Q: The site on this manganese transport regulator mixes greasy helix patches, acidic side chains and an exposed loop backbone. How can a nanobody satisfy all three?

A: We can compare replacements round by round against the reference, the best design so far. Structures and outcomes alike are computed, not measured.

Q: The target is: MKIYASGEDYLEAILMLQKKNGMVRSIDLARHMEVSKPSVSHAVKTLREGGFLTMDEDYCLHLTEVGREVAEKIYERHRFFTEQLVASGVDLETAEQEACRMEHAISEDSFQKLKEKVHGTD

The starting nanobody, numbered sequentially, is: QVQLQESGGGLVQPGGSLRLSCAASGRTISTDDVSWFRQAPGKEREFVATALGFSGRAFYADSVQGRFTVSRDNAKNTVYLQMNSLKPEDTAVYYCAIIDLSSRPGAPLYWGQGTQVTVSS

Modelled complex:
């Protein structure tokens, strides 16, 4: 059902797949993200040109330092929102879907303030 | 209608400094990731630096570490590359590029036209 993905979605997916499987190729992204192969090919091309990804001679994708910084940040937001939603009684499947939308909608300033309120009230 | 225009290039002696500007029109770039690349004749384009929009954190190629600094002025919709201690190997056409990683679909990537930097005695 998921038809459209952002550059941040691709970088996060590469990070997650690398953690899970160790190796990531474009076909793995297409399956994981449920997006078309042409869409993946285009996004990978622009992310490589932009300095966020490299592709080795075995066609495996690797995050650059810049790409990893972005991916780790989006992943942090995903985990945070999923955890808060589950803690509030939302079932895991719904929590992950909603976290996925929330992680891209929030400004960094707002996220840090929310995170500080939840974690920094010790 | 997104346009990027680099300026500030020129001829400079080794050890000198230049500041490149990348002025954007057709979109506000305050949250975009902005990168600088360079290409010398007969070589592939190489990464120079990135300023991330979400954090302001900057990244640099090893070859320019400590000599180049990126910055942005969101009020002017402009990013800068301050280049100090220039060397002959820094001679290249410098390009700015912006990418909107939050856009759906994809990751729209926009390029400037380039500005020539020549470091020569």

In CDR3, Leu101 hydrogen-bonds to the target's Ser6–Glu8 stretch and nestles against its Leu11, Phe52 and Val70. Ser102 grazes target Ser6 and Glu8, and Pro105 rests on target Tyr4. Could L101V, S102Y and P105W boost binding?

A: No, predicted binding falls sharply. No reliable pose emerges, so contacts cannot show which replacement is responsible.

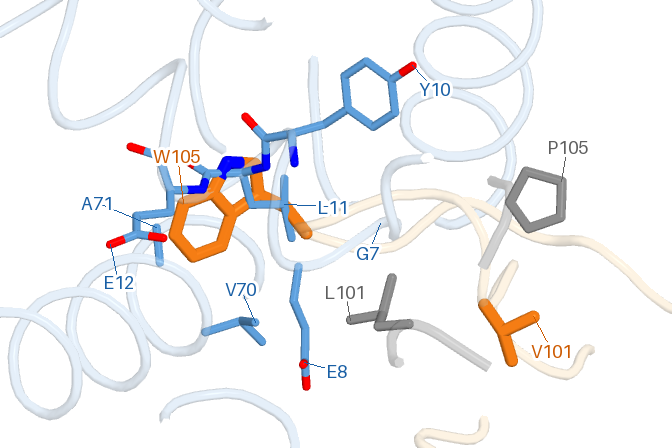
L101V and P105W laid onto the earlier pose near target Glu8 and Leu11, with old side chains gray, new ones orange and target residues blue. Throughout, dashed lines are the polar contacts of just the one model drawn; the text counts only contacts that most of the models share.

Q: Asp33 in CDR1 touches target Phe52, and Leu109 in CDR3 touches target Glu49 and Gly50. Does the D33H, L109I variant bind more tightly?

A: Yes, it is predicted to, and it becomes the reference. His33 only brushes target Phe52 and Val70, while Ile109 lies against target Thr46 and Glu49. Removing an acid beside a greasy patch may help, as may a better-seated CDR3.

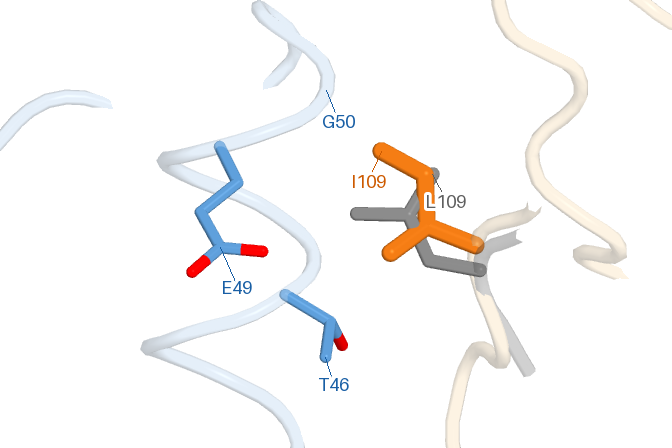
L109I beside target Thr46, Glu49 and Gly50.

Q: In CDR2, Leu52 leans on target Glu69 and Ser55 skims it. Can L52K with S55K be regarded as beneficial?

A: No, the pair is modelled as strongly detrimental. Lys52 forms a salt bridge with Glu69, but the binder's Arg57 loses its own, and Lys55 finds no steady partner. The added charges probably compete for one acid.

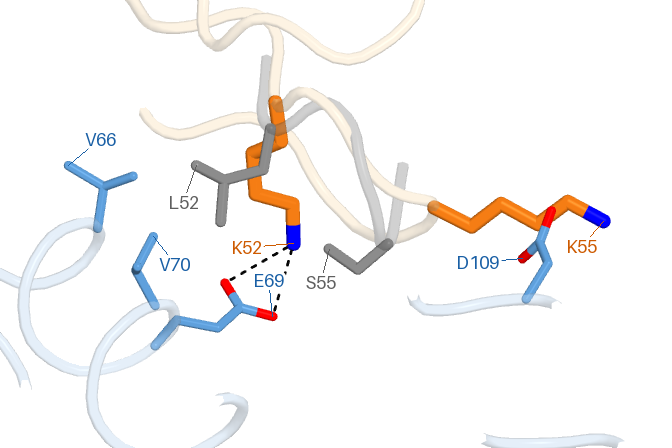
L52K and S55K near target Val66, Glu69 and Val70.

Q: Ser102 grazes target Ser6 and Glu8, and Ile109 meets target Thr46 and Glu49. Could S102R and I109T strengthen binding?

A: No, expected binding drops steeply. Arg102 approaches target Arg77, suggesting repulsion. The smaller Thr109 hardly reaches Thr46, and the binder's Ala107 loses its hold on target Thr46 and Leu47.

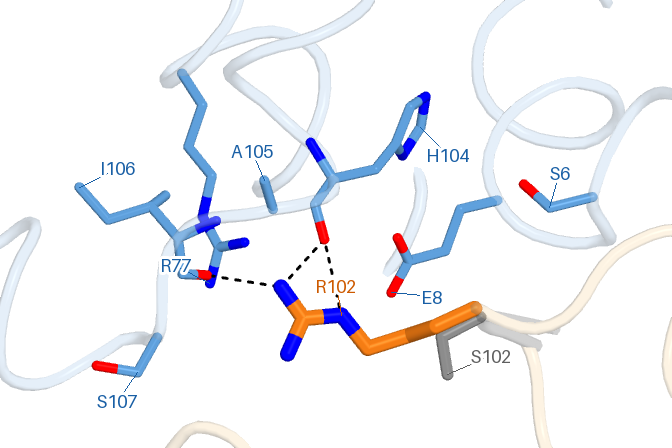
S102R near target Glu8, Arg77 and His104.

Q: Arg57 forms a salt bridge with target Glu69, and Gly106 pairs with the backbone of target Ala5 and Gly7. Is binding tighter with R57K and G106Y?

A: No, predicted binding is essentially unchanged, so the reference stays. Lys57 keeps the bridge. Tyr106 trades the backbone bonds for contact with target His42, perhaps an even exchange.

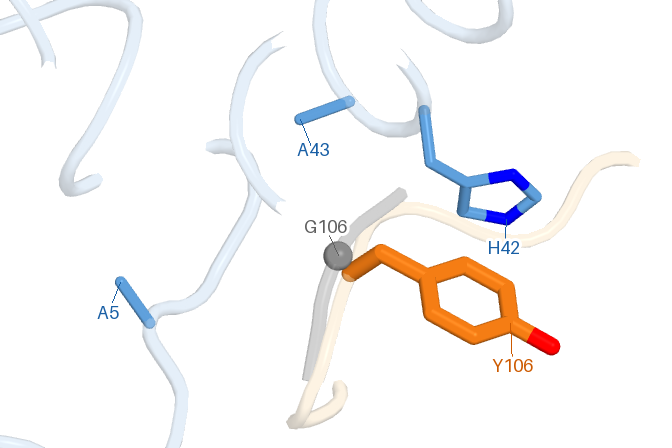
G106Y beside target Ala5, His42 and Ala43.

Q: Ser55 skims target Glu69, which Arg57 bridges. Are S55G and R57K beneficial?

A: No, they are computed to be inconsequential. Gly55 has no steady contact, and Lys57 touches Glu69 without a salt bridge, suggesting that the bridge is dispensable here.

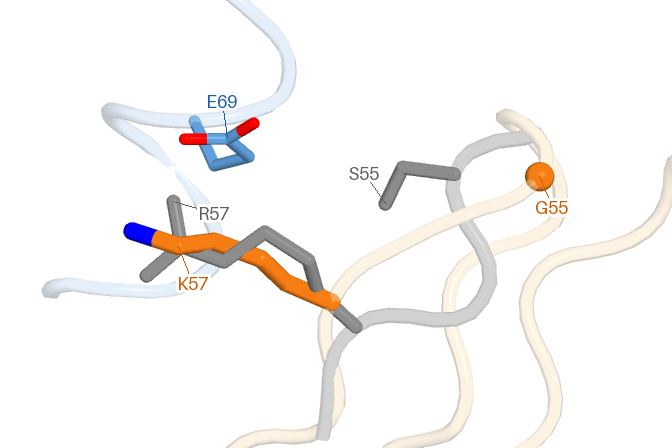
R57K and S55G with target Glu69.

Q: Leu52 leans on target Glu69, and Ser103 brushes target Ala5, Ser6 and Gly7. Could L52T and S103E boost binding?

A: No, they likely reduce it in the prediction. Thr52 merely grazes target Val66, and Glu103 gains nothing. Lost nonpolar bulk, or an acid near an acidic stretch, could be the cost.

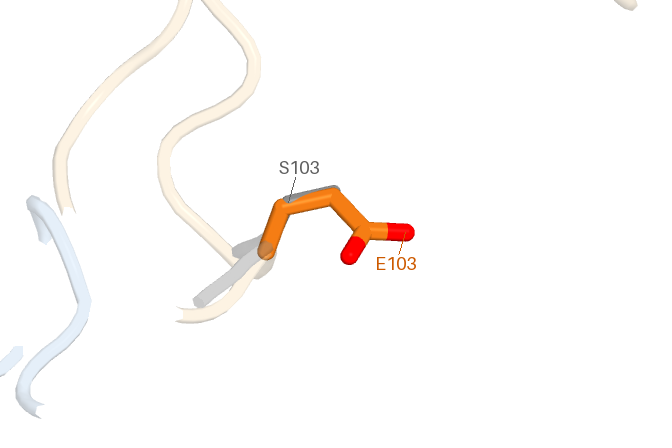
S103E, with no target residue close enough to draw.

Q: Ser55 skims target Glu69, Ala58 has no steady contact, and Ser103 brushes target Ala5 to Gly7. Does the S55N, A58T, S103A variant bind more tightly?

A: Yes, according to the prediction, and it is the new reference. Asn55 hydrogen-bonds to Glu69, plausibly satisfying the acid without adding charge. Thr58 and Ala103 add no contacts, but the three effects cannot be separated.

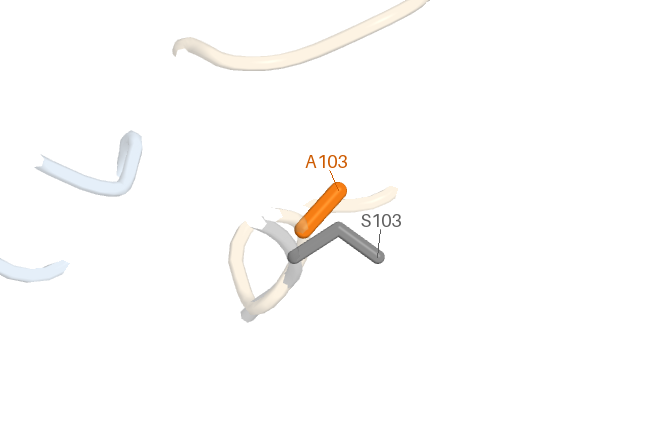
S103A, with no target residue within drawing range.

Q: In CDR3, Ala107 rests on target Leu47, while Pro108 has no steady partner. Can A107G and P108E be considered beneficial?

A: Yes, they are predicted to be, and both carry forward. Gly107 and Glu108 only brush target Thr46 or its surroundings, and several CDR3 contacts disappear, so contacts do not explain the gain. A more flexible loop is one possibility.

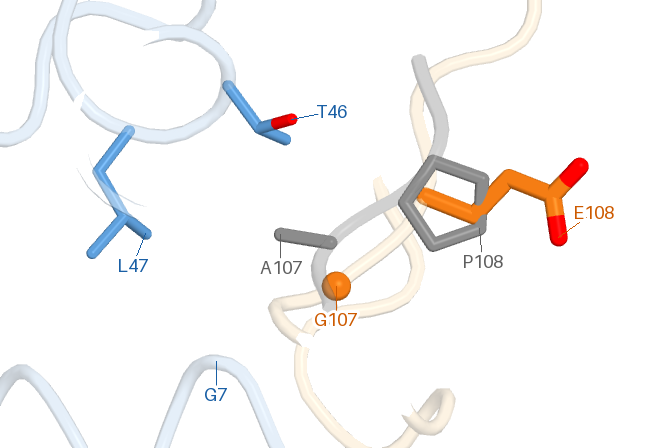
A107G and P108E near target Gly7, Thr46 and Leu47.

Q: Arg57 bridges target Glu69. Leu101 bonds to the backbone of target Gly7 and Glu8 and touches Phe52 and Val70, while Gly107 skims target Ser6, Gly7 and Thr46. Could R57H, L101W and G107N improve binding?

A: No, modelled binding is far weaker. His57 hydrogen-bonds to Glu69 and Asn107 to the target backbone. Trp101 reaches target Leu11 and Leu47 but loses its backbone pairing, suggesting that bulk displaces the loop.

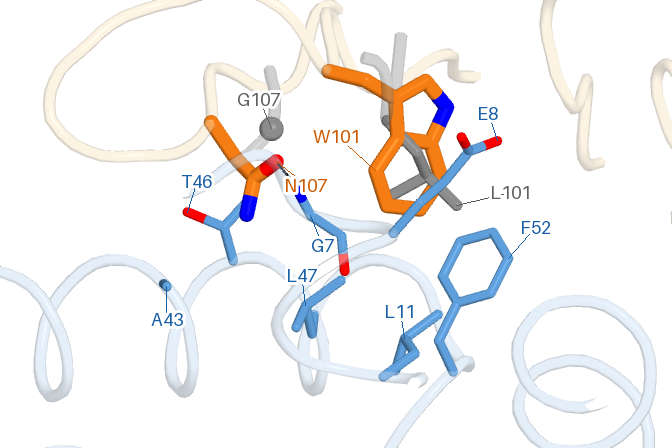
L101W and G107N among target Gly7, Leu11, Leu47 and Phe52.

Q: Pro105 rests on target Tyr4, and Gly106 bonds to the backbone of target Ala5. Does P105L with G106V bind more tightly?

A: No, expected binding is about the same, and the reference stands. Both contacts survive, and Val106 adds target Tyr10, His42, Ala43 and Thr46. Losses elsewhere, including binder His33 on target Phe52, may offset this.

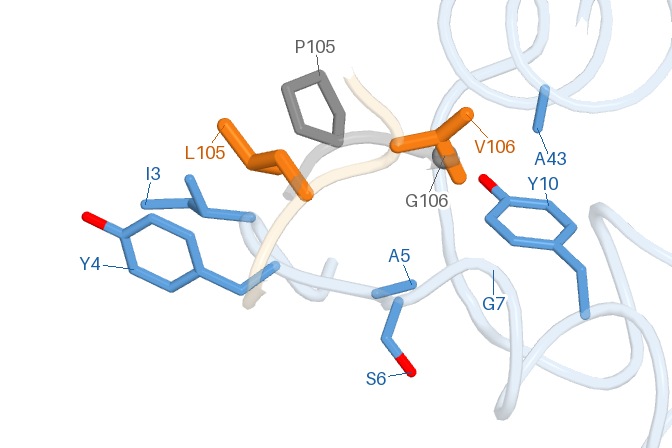
G106V and P105L near target Tyr4, Ala5, Tyr10 and Ala43.

Q: Ser35 in CDR1 has no steady contact, Leu101 pairs with target Gly7 and Glu8, and Gly106 with target Ala5. Are S35R, L101R and G106D beneficial?

A: No, they are predicted to be severely detrimental, and no trustworthy pose remains. Burying charge, especially in place of Leu101, is a plausible cause.

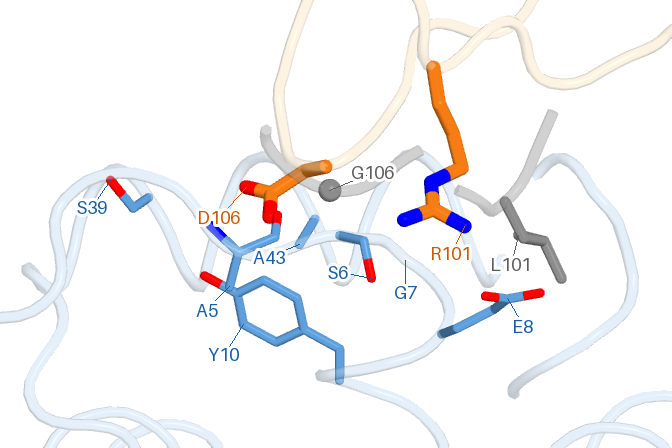
L101R and G106D laid onto the earlier pose near target Ala5, Gly7 and Glu8.

Q: Leu101 pairs with target Gly7 and Glu8, Ala103 brushes target Ala5 to Gly7, and Ile109 meets target Thr46 and Glu49. Could L101P, A103L and I109F boost binding?

A: No, computed binding falls a long way. Pro101, which lacks a backbone NH, scarcely touches Glu8. Leu103 takes over contact with target Gly7 and Phe52, and Phe109 lies on target Thr46 and Gly50. The loop seems to shift out of register.

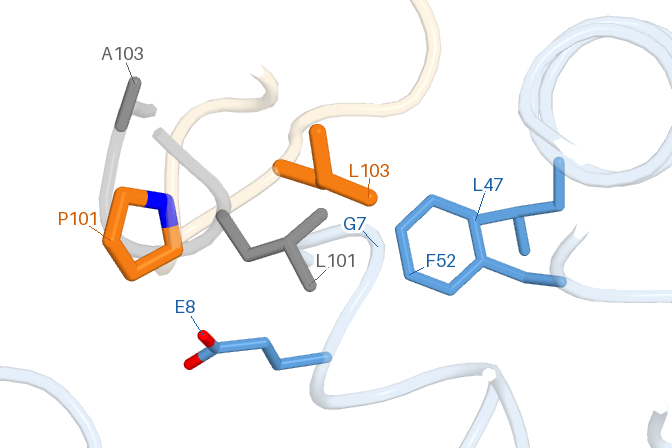
L101P and A103L near target Gly7, Glu8 and Phe52, with the old binder laid onto the new pose.

Q: Leu101 touches target Glu8, Phe52 and Val70, and Ser102 grazes target Ser6 and Glu8. Is binding tighter with L101I and S102N?

A: No, predicted binding is weaker. Ile101 keeps the backbone bonds and gains target Leu11 but loses Val70, while Asn102 presses against Glu8. Side-chain shape may matter at either position.

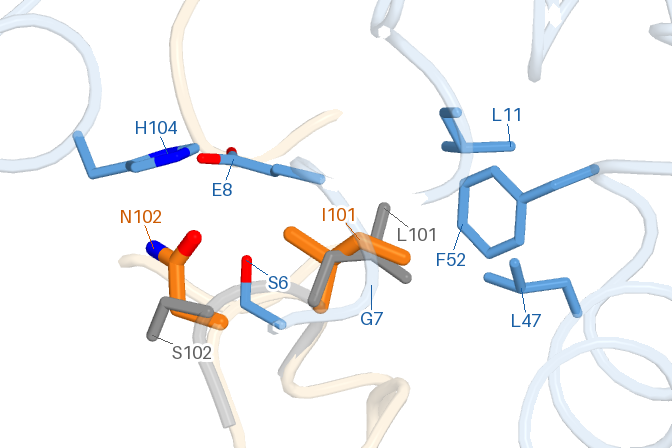
L101I and S102N near target Glu8, Leu11 and Phe52.

Q: Ser35 has no steady partner, Arg57 bridges target Glu69, and Ala103 brushes target Ala5 to Gly7. Can S35T, R57K and A103L be regarded as beneficial?

A: No, they are modelled as detrimental. Thr35 grazes target Gly50, Lys57 keeps the bridge, and Leu103 gains nothing. The binder's Arg104 loses its salt bridge to target Asp9, which may explain the decline.

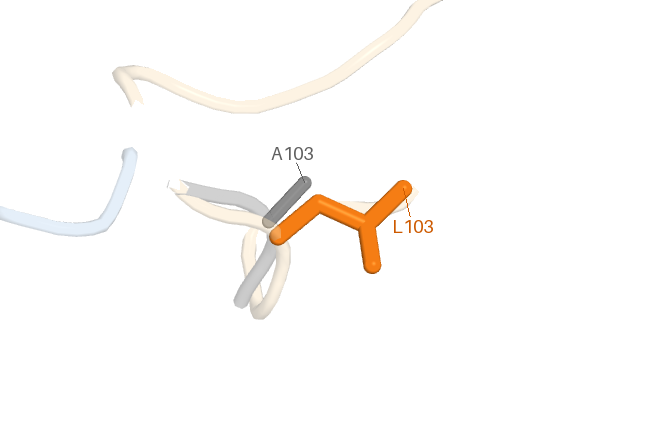
A103L, with no target residue near enough to show.

Q: Which design comes out best?

A: The one carrying D33H, S55N, A58T, S103A, A107G, P108E and L109I. It has a confidently modelled interface and is predicted to bind far better than the start.

Its sequence is: QVQLQESGGGLVQPGGSLRLSCAASGRTISTDHVSWFRQAPGKEREFVATALGFNGRTFYADSVQGRFTVSRDNAKNTVYLQMNSLKPEDTAVYYCAIIDLSARPGGEIYWGQGTQVTVSS

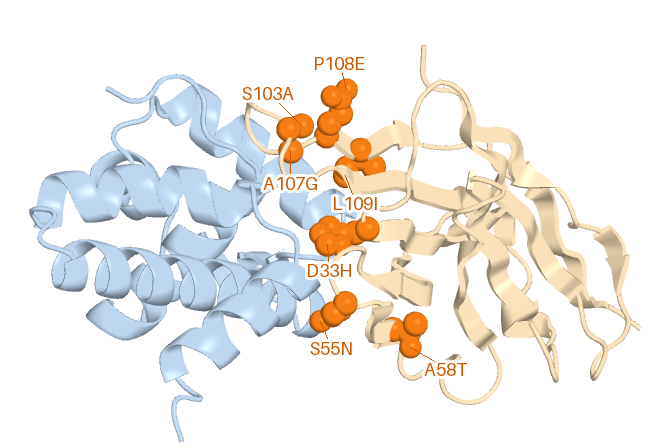
The final complex, with the target pale blue, the binder pale orange and changed side chains as orange spheres.

Q: What does this target want from a binder?

A: The predictions favor a CDR3 that follows the target's exposed backbone. Leu101 pairs with target Gly7 and Glu8 while covering Phe52 and Val70. Arg104 reaches target Tyr4 and Asp9, and Ile109 lies on target Thr46 and Glu49. Small residues are favored at binder positions 102, 103 and 107, whereas 105 and 106 can tolerate larger uncharged ones.

In CDR2, they favor nonpolar Leu52, Phe54 and Phe59 along the target's Glu65–Lys73 helix, with Asn55 and a basic residue at 57 facing target Glu69.

They disfavor crowding that acid with extra lysines, placing a positive charge near target Arg77, and replacing Leu101. Every variant that replaces this leucine fares worse, though each carries other replacements too.